# Mutating a minibinder against a HicB family antitoxin

The target is a toxin-antitoxin system HicB family antitoxin from Paenibacillus.

Target sequence: MEKDIDYYMSLPYTQRVNRVEDEDGAYFFAKIEELPGCHTDGNTAEEAIVELQQVMRDYLEVKLEMGASIPEPTGLPSGKFPLRLPKSLHAELQQMAAREEVSLNQLMVYILAKAAGSGSNEEAAALN

Starting binder sequence: SEREKEKKELRELLEEAFNSLLAEGKDRNEITVEDILEYLEKQAEHGDRSGILGKILKKSSRGHPGLFELYIERFLLQVRQQ

Computed backbone of the complex, before any changes:
Amino acid sequence: MEKDIDYYMSLPYTQRVNRVEDEDGAYFFAKIEELPGCHTDGNTAEEAIVELQQVMRDYLEVKLEMGASIPEPTGLPSGKFPLRLPKSLHAELQQMAAREEVSLNQLMVYILAKAAGSGSNEEAAALN
Amino acid sequence: SEREKEKKELRELLEEAFNSLLAEGKDRNEITVEDILEYLEKQAEHGDRSGILGKILKKSSRGHPGLFELYIERFLLQVRQQ
Repeated sequence: MEKDIDYYMSLPYTQRVNRVEDEDGAYFFAKIEELPGCHTDGNTAEEAIVELQQVMRDYLEVKLEMGASIPEPTGLPSGKFPLRLPKSLHAELQQMAAREEVSLNQLMVYILAKAAGSGSNEEAAALN
Repeated sequence: SEREKEKKELRELLEEAFNSLLAEGKDRNEITVEDILEYLEKQAEHGDRSGILGKILKKSSRGHPGLFELYIERFLLQVRQQ
């Protein structure tokens, strides 16, 4: 076996723990960001994190047995961030997206990718 | 270990749920993860809430069945191949 449970357990996955309140009181929800469904609950953050390690081993065992793909942490940013725009620019981008028959998000990704690529050669020294 | 005991107990519950749903007339290939979860939740309401059934009910009430959902998915794949 090239990639076994110990291989994946050694990777720098992102652990997250959040305090959650419901009608029965507070508890802690712990998860592995990159592994959908790999999460657990605990009465304290420490308990949730400790339990998460065993849950992760069980998760990986099932995924490997099923031959399912297992995401690996990339170390890259999420690709999501908030952006605030002047109202007039926002309206212009919406009209441009409508004309191109794409979503606003698709249009903005295209524009940003083009700018990031073209900016590296001539005018990008100040933007690097 | 306790985890191995729980996994065996869960497998037995999944087999019981699956066979009961078949007996109700559901098609073998149309039984879903949600069908199994609903059956187990109903069974927990009528019986012993300790052990694995209690854990399933607790996590389902929080909207996060998590690893149990994956175990059920694996189980359904195995039984559909028979």

All structures and binding changes here are computed predictions, not measurements.

## Variant 1: R3K, R62W, R74F

Q: Binder Arg3 forms salt bridges with target Glu51 and Asp58, Arg62 with target Asp22 and Asp41, and Arg74 with target Glu65. Are R3K, R62W and R74F together a help, a hindrance, or neither?

A: A large predicted hindrance. The binder cannot be placed reliably, perhaps because these acidic patches need the positive charges that the aromatic replacements remove.

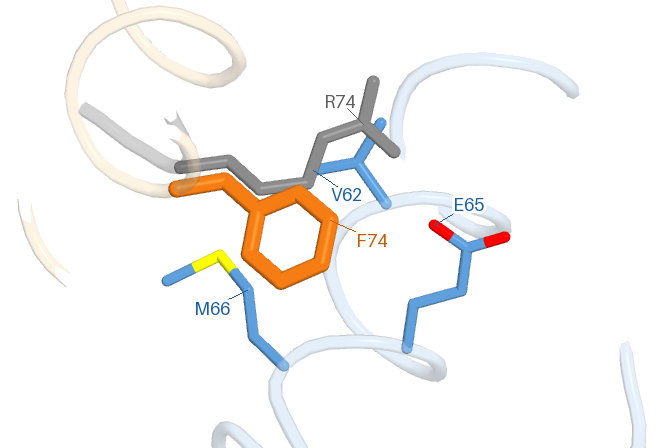
R74F beside target Val62, Glu65 and Met66, with the old side chain gray, the new one orange and target residues blue. The close-ups each come from a single predicted structure, whose polar contacts are dashed; only those that persist from model to model count as bonds in the text.

## Variant 2: H46K, I56V, S61K

Q: Binder His46, Ile56 and Ser61 make no lasting contact with the target. What's the verdict on H46K, I56V and S61K?

A: Neutral: predicted binding is about unchanged, probably because the replacements also stay off the interface.

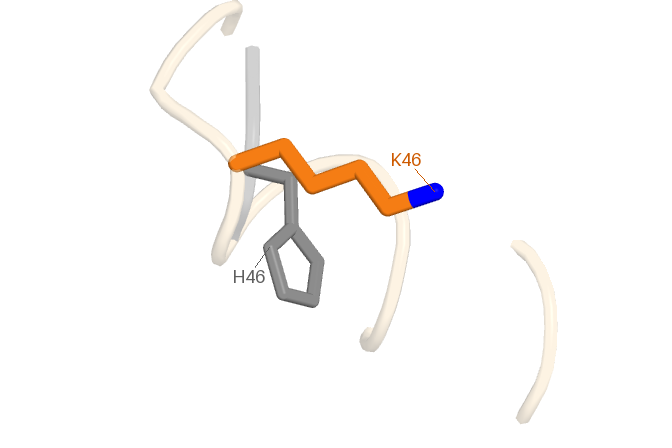
H46K, with no target residue close enough to draw.

## Variant 3: R3K, R62Q, E73G

Q: Binder Arg3 and Arg62 pair with acidic target residues, while Glu73 rests against target Met66. Is combining R3K, R62Q and E73G harmful or helpful?

A: Very harmful, the prediction suggests, and no dependable binding arrangement emerges. Glutamine cannot form salt bridges and glycine can loosen a helix, so either may contribute, as may the shorter lysine.

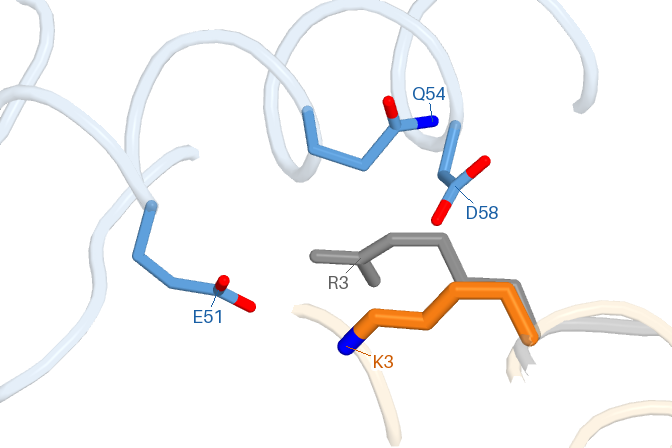
R3K laid onto the parent's pose, beside target Glu51, Gln54 and Asp58.

## Variant 4: R3Q, H64E, Y71R

Q: Binder Arg3 touches target Glu51, Gln54 and Asp58, His64 meets target Phe29 and His39, and Tyr71 meets target Val62. Would R3Q, H64E and Y71R make binding worse or better?

A: Far worse, as modelled. Binder Gln3 keeps only target Gln54, and Glu64 just grazes target His39. Binder Arg71 pairs with target Asp58, but Arg62 loses target Asp22 and Tyr27. Glutamate may be unwelcome near this acidic surface.

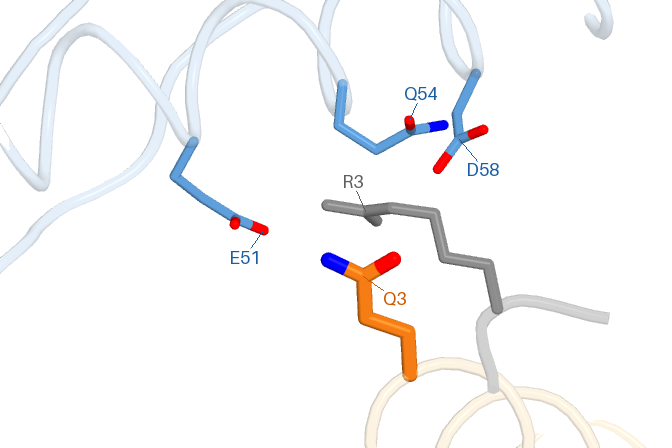
R3Q beside target Glu51, Gln54 and Asp58.

## Variant 5: K59Q, R62Y, L67Y

Q: Binder Lys59 and Arg62 pair with target Asp41, and Leu67 nestles against target Val55, Asp58 and Tyr59. What happens when the binder carries K59Q, R62Y and L67Y?

A: Predicted binding deteriorates sharply, leaving the binder's placement uncertain. Lost charge and crowding of the target helix by binder Tyr67 are plausible causes.

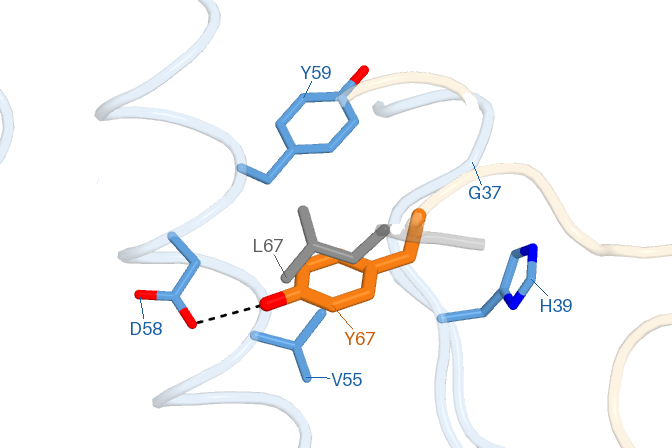
L67Y beside target Gly37, His39, Val55, Asp58 and Tyr59.

## Variant 6: L14I, S61K

Q: Leu14 and Ser61, in the binder's first and third helices, have no steady target partners. Are L14I and S61K a help, a hindrance, or neither?

A: A predicted help, and this variant becomes the parent sequence. Neither new residue engages the target, so contacts do not explain the gain.

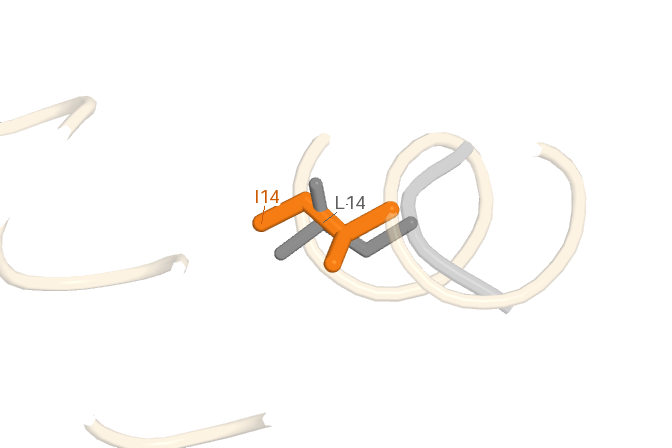
L14I, with no target residue within drawing range.

## Variant 7: L67V, R74A

Q: On the binder's fourth helix, Leu67 meets target Val55, Asp58 and Tyr59, and Arg74 meets target Val62, Glu65 and Met66. What's the verdict on L67V and R74A?

A: Unfavourable, with much weaker predicted binding. Binder Val67 only brushes target Gly37 and Val55, and Ala74 keeps just target Met66, which binder Leu77 now touches too. Both replacements seem too short for their sites.

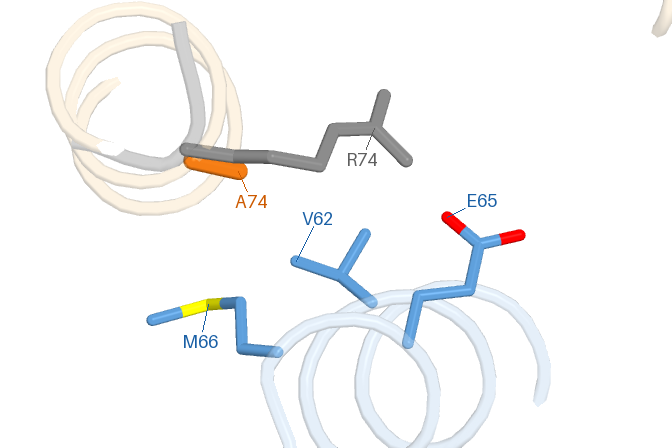
R74A beside target Val62, Glu65 and Met66.

## Variant 8: R62M, L67I, R74K

Q: In this parent sequence, Arg62 contacts target Tyr27 and Asp41, while Leu67 and Arg74 lie along the target helix. Is combining R62M, L67I and R74K harmful or helpful?

A: Harmful, according to the prediction. Binder Met62 keeps its neighbours without the salt bridge, Ile67 loses target Val55, and Lys74 preserves arginine's contacts. Charge at 62 and shape at 67 are therefore the likelier causes.

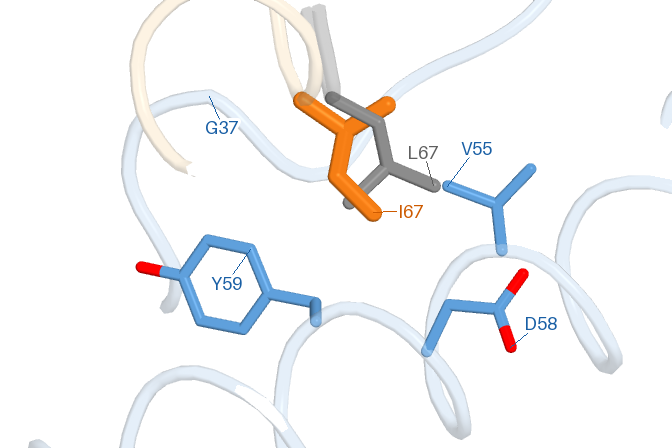
L67I beside target Gly37, Val55, Asp58 and Tyr59.

## Variant 9: L67S, Y71V, E73I

Q: Binder Leu67 sits against target Val55, Asp58 and Tyr59, Tyr71 against target Val62, and Glu73 against target Met66. Would L67S, Y71V and E73I make binding worse or better?

A: Much worse, by prediction. Binder Ser67 retains only target Val55, Val71 loses steady contact, and Ile73 skims target Val62. The smaller side chains at 67 and 71 probably leave the helices poorly fitted.

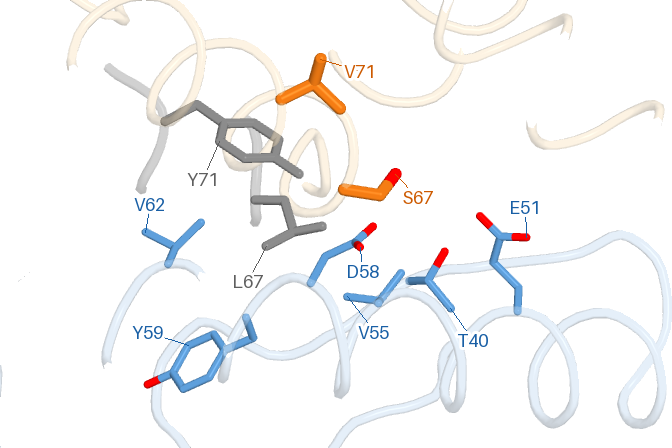
L67S and Y71V near target Val55, Asp58, Tyr59 and Val62.

## Variant 10: E24Q, K59A, P65S

Q: Binder Glu24 is off the interface, Lys59 bonds with target Thr40 and Asp41, and Pro65 grazes target His39. What happens with E24Q, K59A and P65S?

A: Predicted binding improves, and all three join the parent sequence. Binder Gln24 and Ala59 make no steady contact, and Ser65 still grazes target His39. Binder His64 gains packing against target Tyr27 and Asp41, and trades its packing on target His39 for a backbone hydrogen bond. Removing lysine's bulk or proline's rigidity may let this loop settle, though no mutation is isolated.

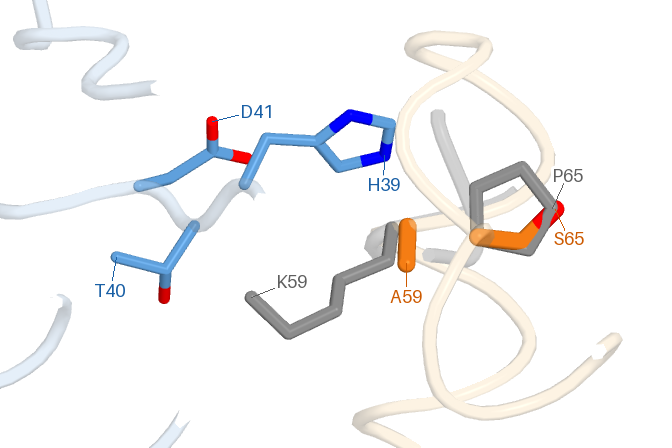
K59A and P65S beside target His39, Thr40 and Asp41.

## Variant 11: R62N, R74Y

Q: Binder Arg62 forms salt bridges with target Asp22 and Asp41, as Arg74 does with target Glu65. Are R62N and R74Y a help, a hindrance, or neither?

A: A predicted hindrance. Binder Asn62 hydrogen-bonds to target Asp41, and Tyr74 to target Glu65. Much of the packing survives, suggesting that neutral hydrogen bonds substitute poorly for charge pairs here.

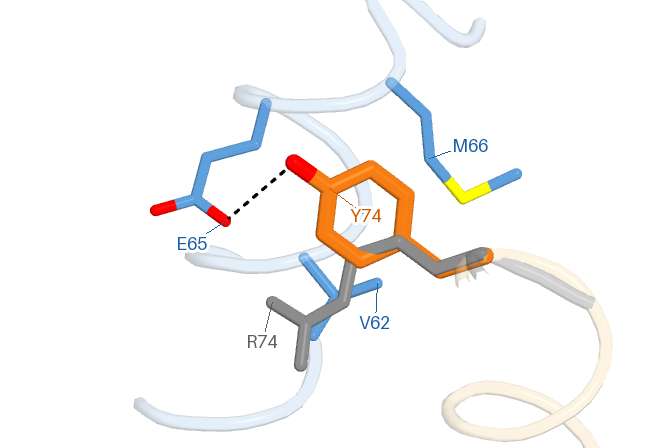
R74Y beside target Val62, Glu65 and Met66.

## Variant 12: N29E, S50K

Q: Binder loop residues Asn29 and Ser50 lack regular target contacts. What's the verdict on N29E and S50K?

A: Neutral, with computed binding about level. The new charges find no target partner, which may be why, and neither is kept.

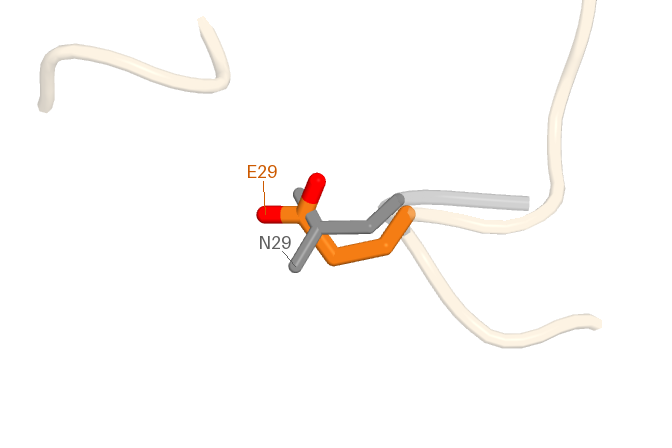
N29E, with no target residue near enough to show.

## Variant 13: R62H, R74K

Q: Binder Arg62 touches target Asp22, Tyr27 and Asp41, and Arg74 touches target Val62, Glu65 and Met66. Is pairing R62H with R74K harmful or helpful?

A: Very harmful, as modelled. Binder Lys74 again preserves the contacts. Binder His62 keeps target Tyr27 and hydrogen-bonds to target Asp41, but forms no salt bridges, and binder His64 and Gly66 lose their backbone hydrogen bonds to target His39. The shorter, mostly neutral histidine may unsettle the adjoining loop.

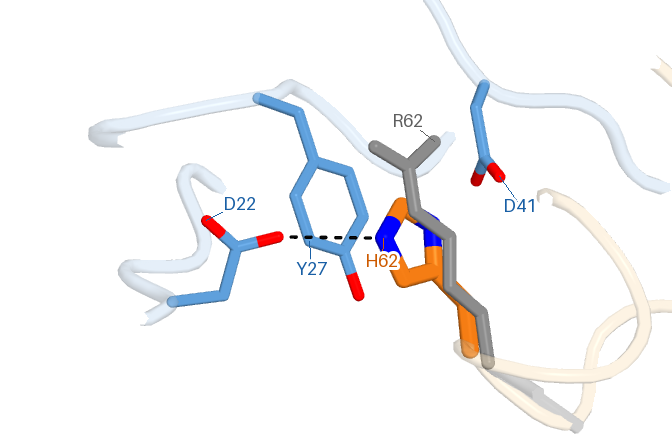
R62H beside target Asp22, Tyr27 and Asp41.

## Variant 14: R28K, D48G, L77Q

Q: Binder Arg28 and Asp48 occupy loops off the interface, and Leu77 leans on target Met66. Would R28K, D48G and L77Q make binding worse or better?

A: Neither, by prediction, so the parent sequence stays. The loop positions remain unengaged, while binder Gln77 still touches target Met66 and hydrogen-bonds to its backbone. This edge position seems to tolerate polarity.

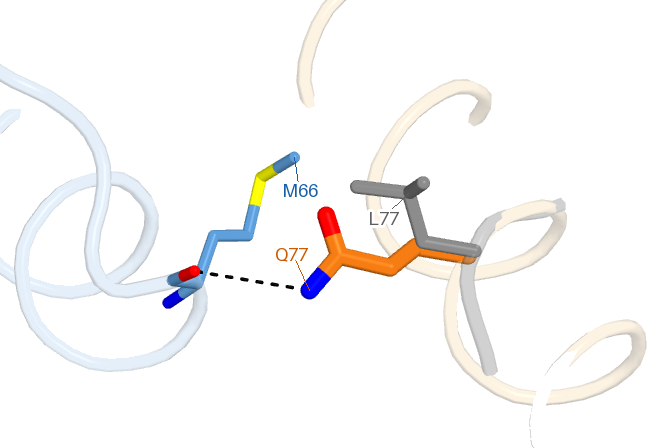
L77Q beside target Met66.

## Variant 15: H64F, G66Q, R74L

Q: Binder His64 hydrogen-bonds to target His39 and Asp41, Gly66 to target His39, and Arg74 pairs with target Glu65. What happens with H64F, G66Q and R74L?

A: Expected binding deteriorates greatly. Binder Phe64 hardly reaches target His39, Gln66 rests on target Gly37, and Leu74 packs without a salt bridge. Binder Arg62 also loses target Asp22. The missing polar bonds probably account for much of the decline.

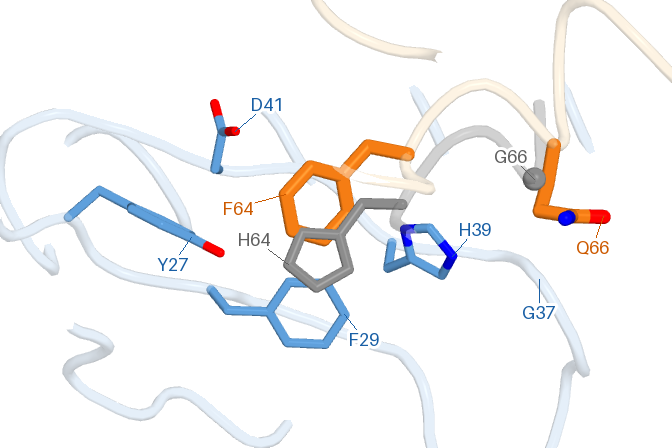
H64F and G66Q beside target Tyr27, Phe29, Gly37, His39 and Asp41.

## Variant 16: N29E, Q43K, H46R

Q: Binder Asn29, in a loop, and Gln43 and His46, in the second helix, have no consistent target contact. Are N29E, Q43K and H46R a help, a hindrance, or neither?

A: Neither, really, in the prediction, presumably because the replacements also miss the target. None is carried forward.

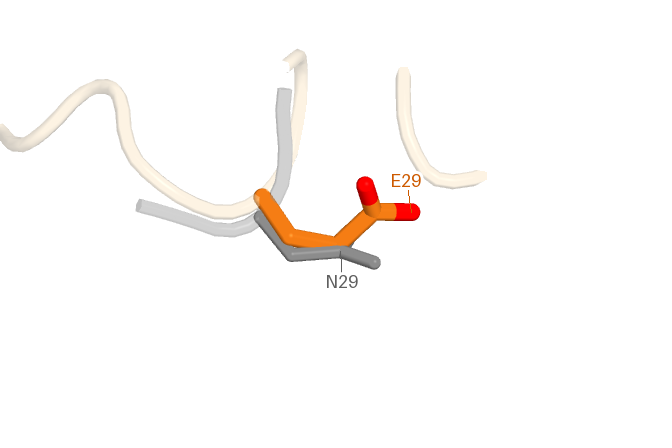
N29E, with no target residue close enough to appear.

## Variant 17: H64Y, R74N

Q: Binder His64 contacts target Tyr27, Phe29, His39 and Asp41, and Arg74 pairs with target Glu65. What's the verdict on H64Y and R74N?

A: Unfavourable, with weaker predicted binding. Binder Tyr64 lies against the target's rings without histidine's hydrogen bonds, and Asn74 replaces the salt bridge with a hydrogen bond. A new salt bridge from binder Lys58 to target Asp41 apparently cannot compensate.

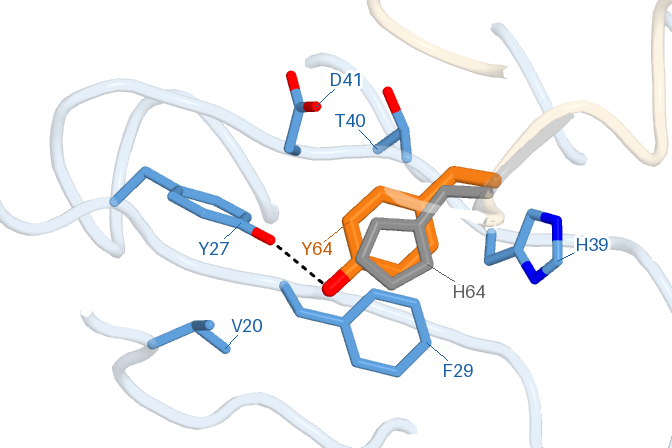
H64Y near target Tyr27, Phe29, His39 and Asp41.

## What the predictions favour

The best design is variant 10, carrying L14I, E24Q, K59A, S61K and P65S. It is predicted to bind far better than the start, with a confidently modelled interface.

Final sequence: SEREKEKKELRELIEEAFNSLLAQGKDRNEITVEDILEYLEKQAEHGDRSGILGKILKASKRGHSGLFELYIERFLLQVRQQ

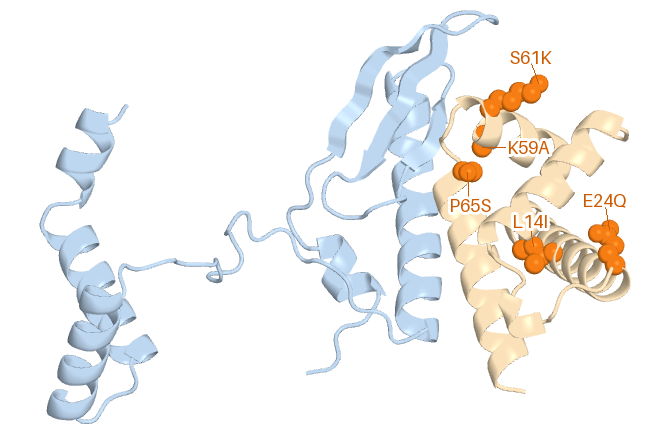
The final complex, with the target pale blue, the binder pale orange and the mutated side chains as orange spheres.

The predictions favour long, positive binder side chains facing the target's acids: Arg3 at target Glu51 and Asp58, Arg62 at target Asp22 and Asp41, and Arg74 at target Glu65. Binder Lys7, never mutated, likewise pairs with target Asp58 and Glu61. Not every salt bridge is needed, since binder Lys59 is dispensable.

Against the target's strands, they favour binder His64, a ring that both packs and hydrogen-bonds, with the small Gly66 nearby. Along the target helix from Val55 to Met66, they favour hydrophobic packing by binder Leu67, Tyr71 and the untested Leu70.

Because the mutations come in groups, these preferences are inferred. The predictions argue against neutralising the interface arginines, replacing His64, or changing the size or branching of Leu67, and they show little benefit from simply adding charges away from the interface.